# Antibody Fv designs against a Streptomycetaceae acyl carrier protein

Target acyl carrier protein: MNIKSRLEKIWAAHLECEDDFQSSDFFDCGGTSVTAVHLAADIQEEFGVEIDALEVVTHGDFLLLVNLIAERVAADSEGGH

Starting Fv, numbered sequentially along each chain: VH: EVKLVESEGGLVQPGSSMKFSCTASGFTFSRYAFAWVRQVPGKGLEWVANIENHRGRTDYLDSLKSRFIISRDNAKNILYLQMSSLKSEDTATYYCARYDPNTNVLYWGQGTTLTVSS VL: DIVMTQSQKFMSTSVGDRVSVTCKASQNVRDDVAWYQQKPGQSPKALIYSATNRVSGVPDRFTGSGSGTDFTLTINNVQSEDLAYFCQQSYTDKITFGGGTKLEIK

All structures came from modelling, and the effects on binding were predicted from them rather than measured.

## VH R57D + VH Y99F + VL R30N

With VH R57D + VH Y99F + VL R30N, the Fv was far less likely to bind than the starting design, by the model. Originally, VH R57 lay near the like-charged target R6, VH Y99 packed against target M1, and VL R30 formed a salt bridge with target E8. The mutant had no reliable pose. Losing the E8 pairing may have outweighed any relief of repulsion, but the changes could not be separated.

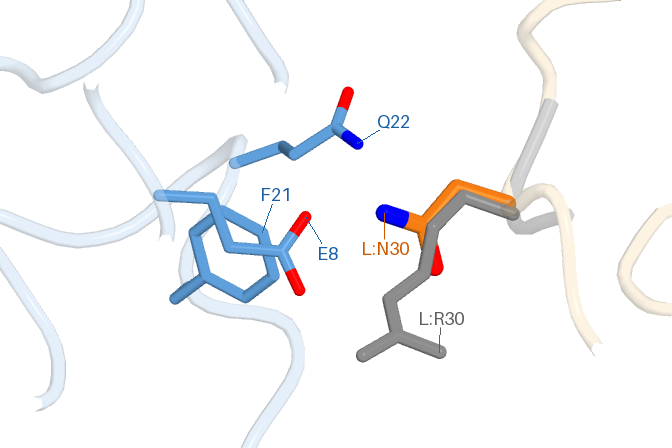
VL R30N near target E8, F21 and Q22, with the old side chain gray, the new one orange and target residues blue. Only one of the repeated predictions is pictured each time, with dashes for its possible hydrogen bonds; the description keeps to bonds found in a majority of the models.

## VH R31K + VH N102F + VL S90D

VH R31K + VH N102F + VL S90D was predicted to improve binding and became the best design so far. In CDR-H1, R31 had contacted target A74 and paired with E78, whereas K31 lay against target D76 and S77 in a shifted pose. In CDR-H3, N102 had only grazed target N67 and A70, while F102 packed on A70. VL D90 kept the serine's backbone hydrogen bond to target N2. An aromatic ring plausibly suited the small, nonpolar alanine on the target helix, although the gain belonged to the combination.

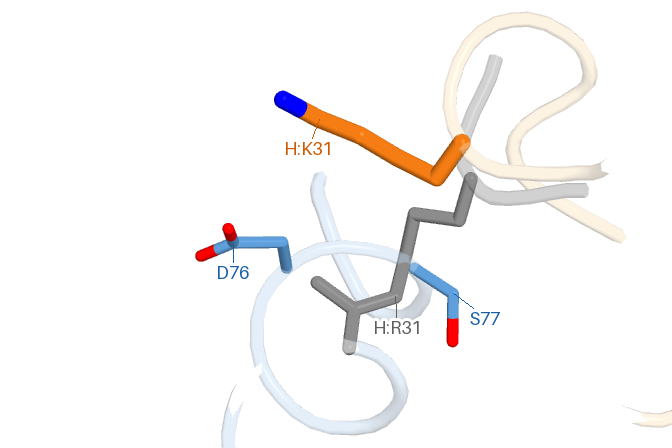
VH R31K beside target D76 and S77.

## VH E52D

Shortening a CDR-H2 acid with VH E52D was computed to be unfavorable. D52 kept the salt bridge to target R6 and packed on target M1, but the hydrogen bonds from VL D32 to target N2 and from VL Y91 to target S5 disappeared. Reaching R6 with a shorter side chain may have disturbed the fit on the VL side.

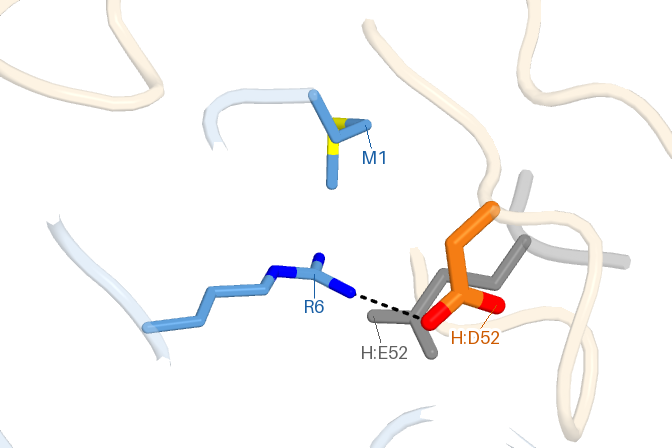
VH E52D with target M1 and R6.

## VH A33I

Predicted affinity was far lower with VH A33I. The CDR-H1 alanine had packed against target M1, and with isoleucine the model could not place the Fv confidently. Although both residues are nonpolar, the larger, branched one probably took up room that the methionine needed.

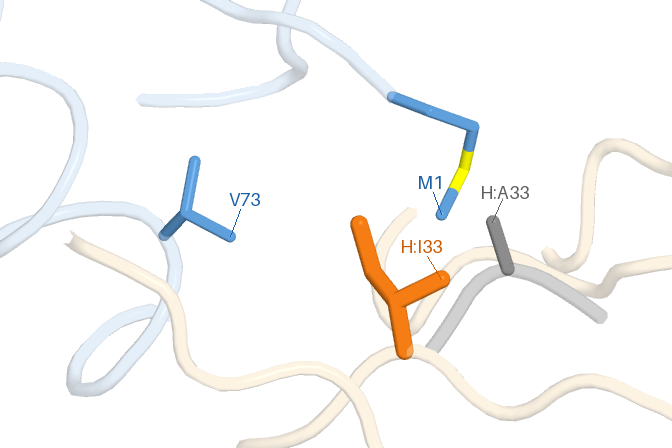
VH A33I with target M1 and V73.

## VH T28H + VH F102V + VH N104I

The mutant VH T28H + VH F102V + VH N104I underperformed in silico. H28 rested on target G80, giving up the threonine's hydrogen bond to the target S77 backbone. V102 still packed on target A70 and also touched A74. I104 retained contact with target M1 and N2, but its hydrocarbon side chain could not reproduce the asparagine's hydrogen bonds to their backbone. Salt bridges to target R6 from VH E52 and VL D93 also went. These polar losses may have outweighed new contacts, including a VH R55 salt bridge to target E46.

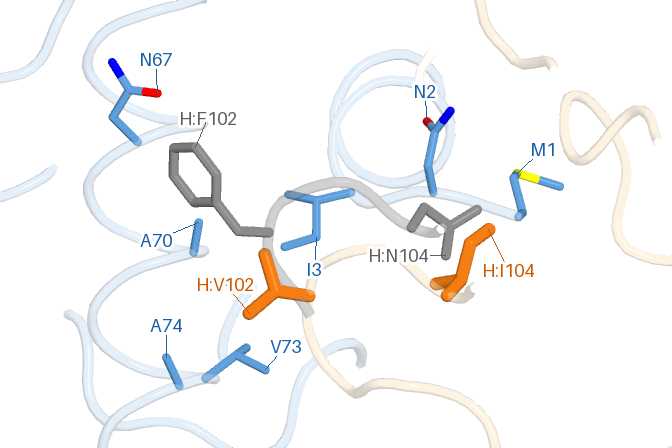
VH F102V + VH N104I with target M1, N2, A70 and A74.

## VH P101Y

VH P101Y, in CDR-H3, made the Fv more likely to bind, by the model, and was carried forward. Proline had packed on target V73 and A74, while tyrosine spanned target I3 and V73, linking nonpolar residues from opposite ends of the sequence. The pose shifted, bringing VH W47 against target M1 and adding hydrogen bonds from VH N53 and VH Y99 to the backbones of target V73 and N2, respectively. Some CDR-H1 packing on target D76 and S77 was lost. The broad ring probably filled this hydrophobic site more fully.

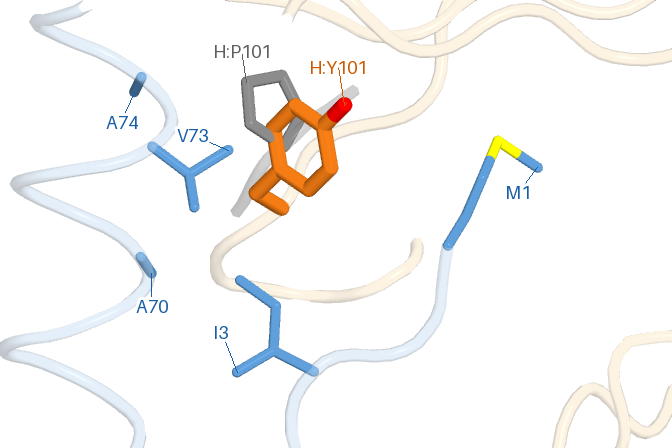
VH P101Y with target I3, V73 and A74.

## VH R55K

Swapping basic residues with VH R55K left predicted affinity about the same, and R55 was retained. This CDR-H2 arginine had no persistent target contact in the best design so far, and lysine merely brushed target G48. Keeping the charge at such a peripheral position apparently changed little.

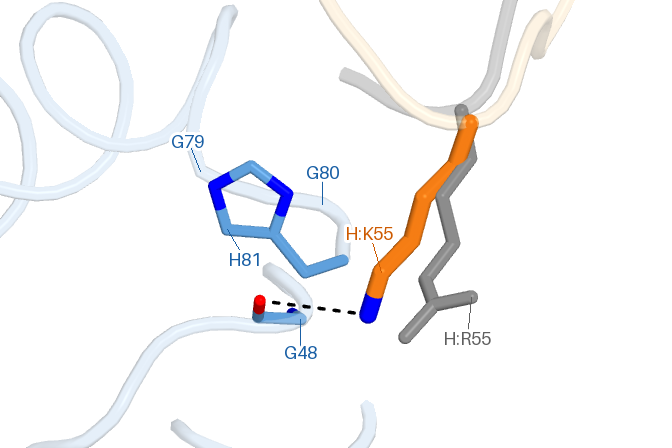
VH R55K near target G48, G79 and G80.

## VH F102P + VL S50R + VL D90Y

Together, VH F102P + VL S50R + VL D90Y were predicted to impair binding severely. VH F102 had covered target N67, A70 and E71, VL S50 had sat at the edge of target K4, and VL D90 had packed against and hydrogen-bonded to target N2. No dependable pose emerged. Each change carried a plausible cost: proline removed the aromatic surface and constrained the loop, arginine put positive charge near a lysine, and tyrosine added bulk beside N2.

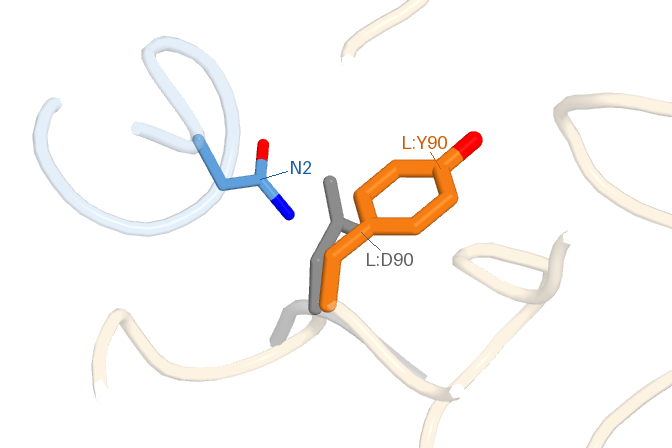
VL D90Y beside target N2.

## VH F34M + VH G56D + VL S50T

VH F34M + VH G56D + VL S50T outperformed the best design so far in silico and took its place. The contacts did not explain why. VH M34 lost the phenylalanine's marginal contact with target M1, VH position 56 had no lasting contact before or after, and VL T50 skimmed target K4 as serine had. An indirect effect on loop shape was possible, but no single change could be credited.

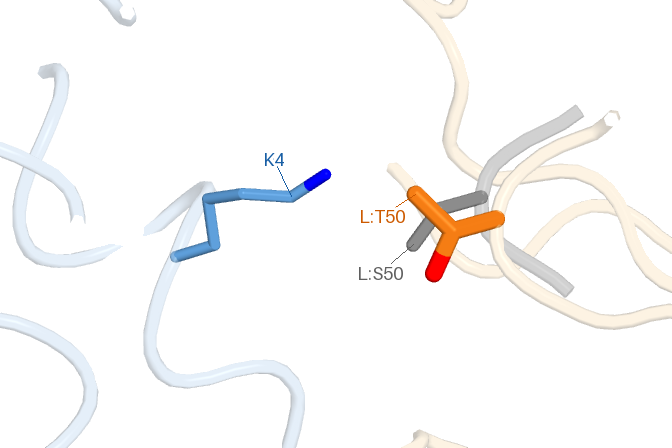
VL S50T beside target K4.

## VH K31M + VH E52Y + VH R57W

For VH K31M + VH E52Y + VH R57W, predicted affinity was much lower. K31 had packed on target A74, and E52 had lain against target M1 while hydrogen-bonding to its backbone. R57, though near target R6, had formed a salt bridge with target E46. The mutant's pose was too uncertain to interpret. Replacing these charged residues, with bulky rings going into CDR-H2, may have both removed polar pairings and crowded the target's N-terminus.

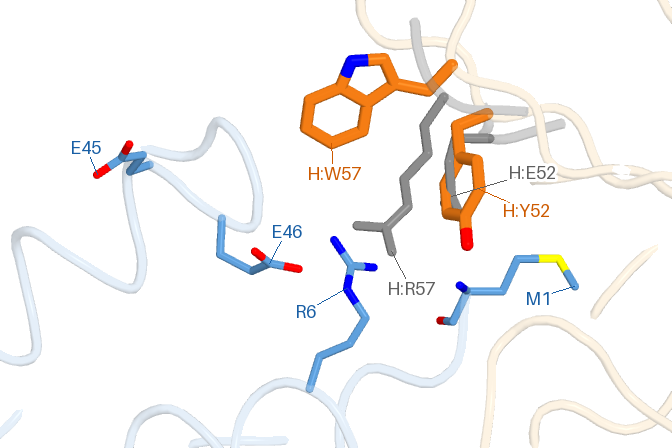
VH E52Y + VH R57W with target M1, R6 and E46, superposed on the earlier design's pose.

## VH K31R + VH Y101P + VL D90S

Restoring starting residues through VH K31R + VH Y101P + VL D90S was computed to be strongly unfavorable. VH R31 regained its salt bridge to target E78, and VH E52 regained one to target R6. However, VH P101 only grazed target I3 and A70, where tyrosine had packed on I3 and V73. VL S90 kept the backbone hydrogen bond to target N2 without the packing, and VH H54 came off target D76 and G79. The recovered salt bridges apparently could not compensate for the looser fit.

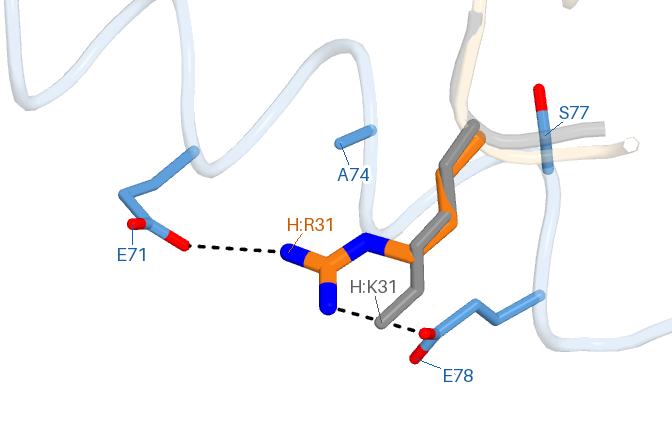
VH K31R with target A74, S77 and E78.

## VH D56N + VH Y101P + VL T50S

The combination VH D56N + VH Y101P + VL T50S underperformed by a wide margin in silico. VH position 56 still made no regular contact, and VL S50 gained a hydrogen bond to target K4. VH P101 made only glancing contact with the target patch around I3 and V73. The pose moved, breaking the hydrogen bonds from VH E52 to target M1 and from VH N53 to target V73. Loss of the tyrosine, shared with the previous mutant, was the likeliest cause, though it was not isolated here.

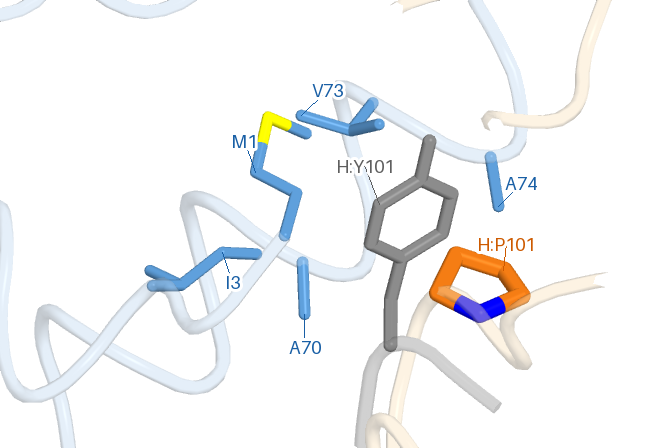
VH Y101P with target I3, A70, V73 and A74.

## VH A33V

By the model, VH A33V left the Fv much less likely to bind. Valine still packed on target M1, and VL I95 joined it there. But VH E52 lost its packing on M1 and paired with target R6, VH Y99 lost its hydrogen bond to target N2, and VH H54 left target G79. Together with the isoleucine mutant, this suggested that even modest extra bulk at position 33 disturbed the seating of the methionine.

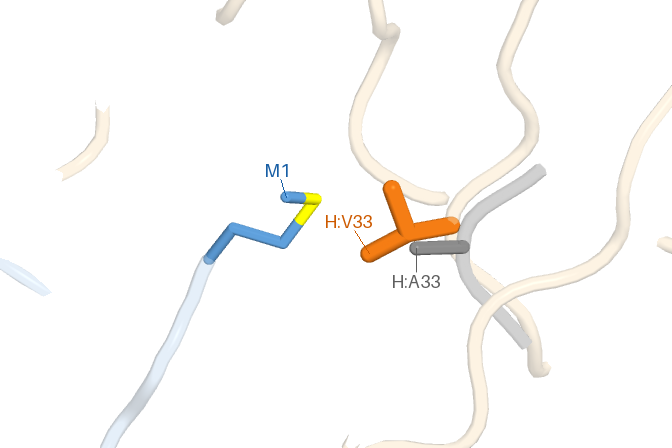
VH A33V beside target M1.

## VH Y99G

Removing a CDR-H3 side chain with VH Y99G was predicted to impair binding. Tyrosine had packed on target M1 and hydrogen-bonded to the target N2 backbone, and glycine did neither. The change probably opened one wall of the methionine pocket and may also have made the loop more flexible.

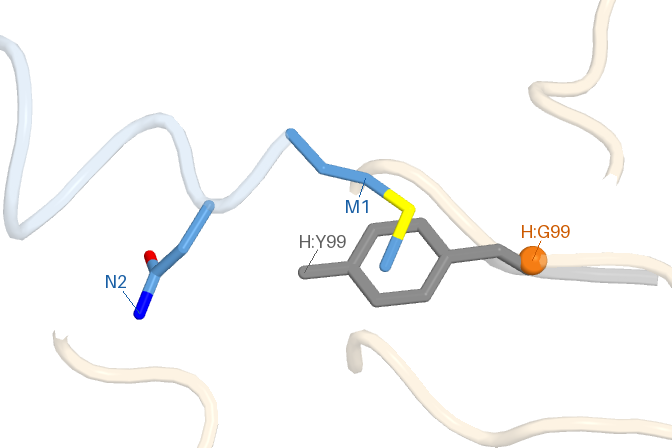
VH Y99G with target M1 and N2.

## VL R30Y

VL R30Y, in CDR-L1, was computed to be highly unfavorable. The arginine's salt bridge to target E8 gave way to tyrosine packing on target Q22. A neutral ring against a polar loop residue seemed a poor substitute for a charge pair, consistent with the earlier mutant containing VL R30N.

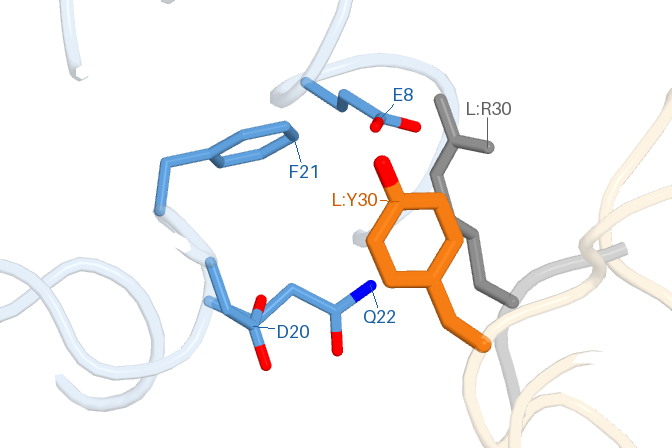
VL R30Y with target E8, F21 and Q22.

## VH D56S

With VH D56S, the Fv was about as likely to bind as before, by the model, so D56 stayed. Aspartate had no sustained target contact, and serine just reached target H81. The negative charge therefore seemed unnecessary for the gain seen when VH G56D arrived with other changes.

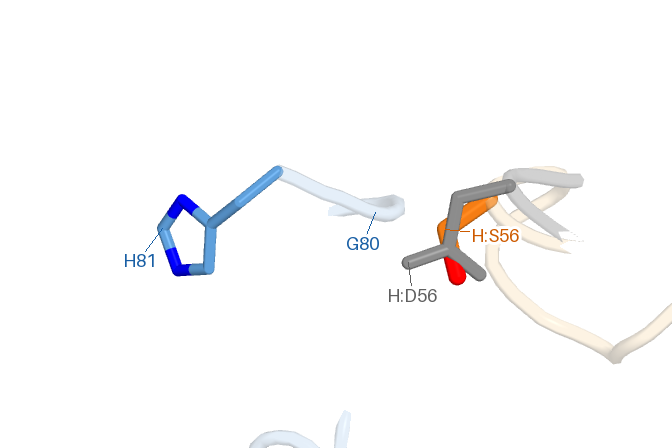
VH D56S near target G80 and H81.

## VH Y101L

Predicted affinity was markedly lower for VH Y101L. Leucine packed on the same target residues, I3 and V73. Yet VH E52 traded its packing and hydrogen bond at target M1 for a salt bridge to target R6, and VH H54 lost target G79. As with proline, nonpolar character alone was not enough, suggesting that the tyrosine's size and shape helped position the neighboring loops.

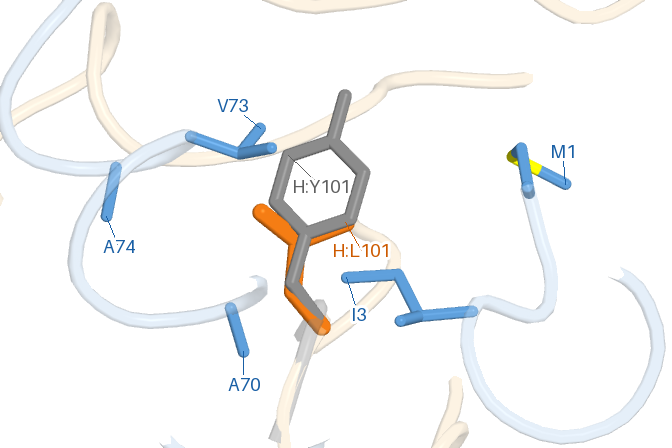
VH Y101L with target M1, I3 and V73.

## VH R57W + VH F102H + VL D32Y

The model predicted VH R57W + VH F102H + VL D32Y to impair binding greatly. VH R57 had paired with target E46, VH F102 had lain along target N67, A70 and E71, and VL D32 had both hydrogen-bonded to target N2 and formed a salt bridge with K4. The mutant gave no trustworthy pose. Lost charge pairs and a more polar ring over A70 could all have contributed.

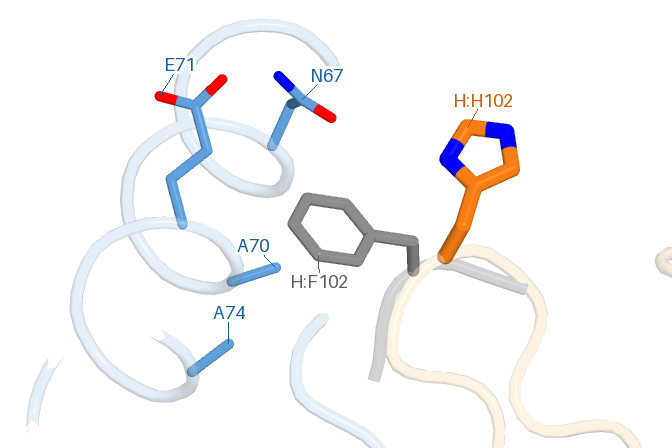
VH F102H with target N67, A70 and E71, superposed on the earlier design's pose.

## The final design and the target's preferences

The best design overall carried VH R31K + VH F34M + VH G56D + VH P101Y + VH N102F + VL S50T + VL S90D. Its predicted affinity was far higher than that of the starting Fv, and its interface was modelled with confidence.

Final sequence: VH: EVKLVESEGGLVQPGSSMKFSCTASGFTFSKYAMAWVRQVPGKGLEWVANIENHRDRTDYLDSLKSRFIISRDNAKNILYLQMSSLKSEDTATYYCARYDYFTNVLYWGQGTTLTVSS VL: DIVMTQSQKFMSTSVGDRVSVTCKASQNVRDDVAWYQQKPGQSPKALIYTATNRVSGVPDRFTGSGSGTDFTLTINNVQSEDLAYFCQQDYTDKITFGGGTKLEIK

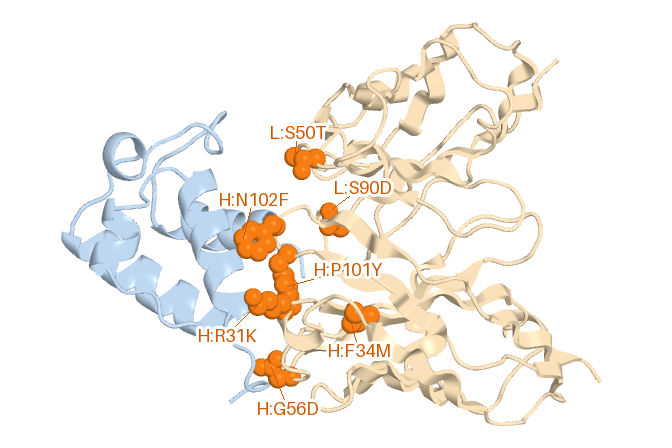
The whole final complex, with the target pale blue, the Fv pale orange and side chains that differ from the start as orange spheres.

The predictions favored a close fit around the target's N-terminus. Target M1 sat among VH A33, W47, N50, E52 and Y99, where single changes supported a small residue at 33, glutamate over aspartate at 52, and tyrosine over glycine at 99. Target N2 made hydrogen bonds with VH Y99, VL D32 and VL D90.

On the target helices, the model preferred tyrosine at VH 101 across I3 and V73. Phenylalanine at VH 102 covered target A70, though it was never tested alone. VH N53 and H54 added hydrogen bonds to the backbones of target V73 and D76.

Complementary charges completed the modelled interface: VL R30 with target E8, VL D31 and D32 with target K4, and VH R57 with target E46. Only VL R30 was tested by itself. VH 55 and 56 tolerated the substitutions tried singly.

The predictions argued against branched bulk at VH 33, proline or leucine at VH 101, and aromatic replacements for the charged contacts. They also gave no reason to accept an extra salt bridge at the cost of the fit around target M1, I3 and V73.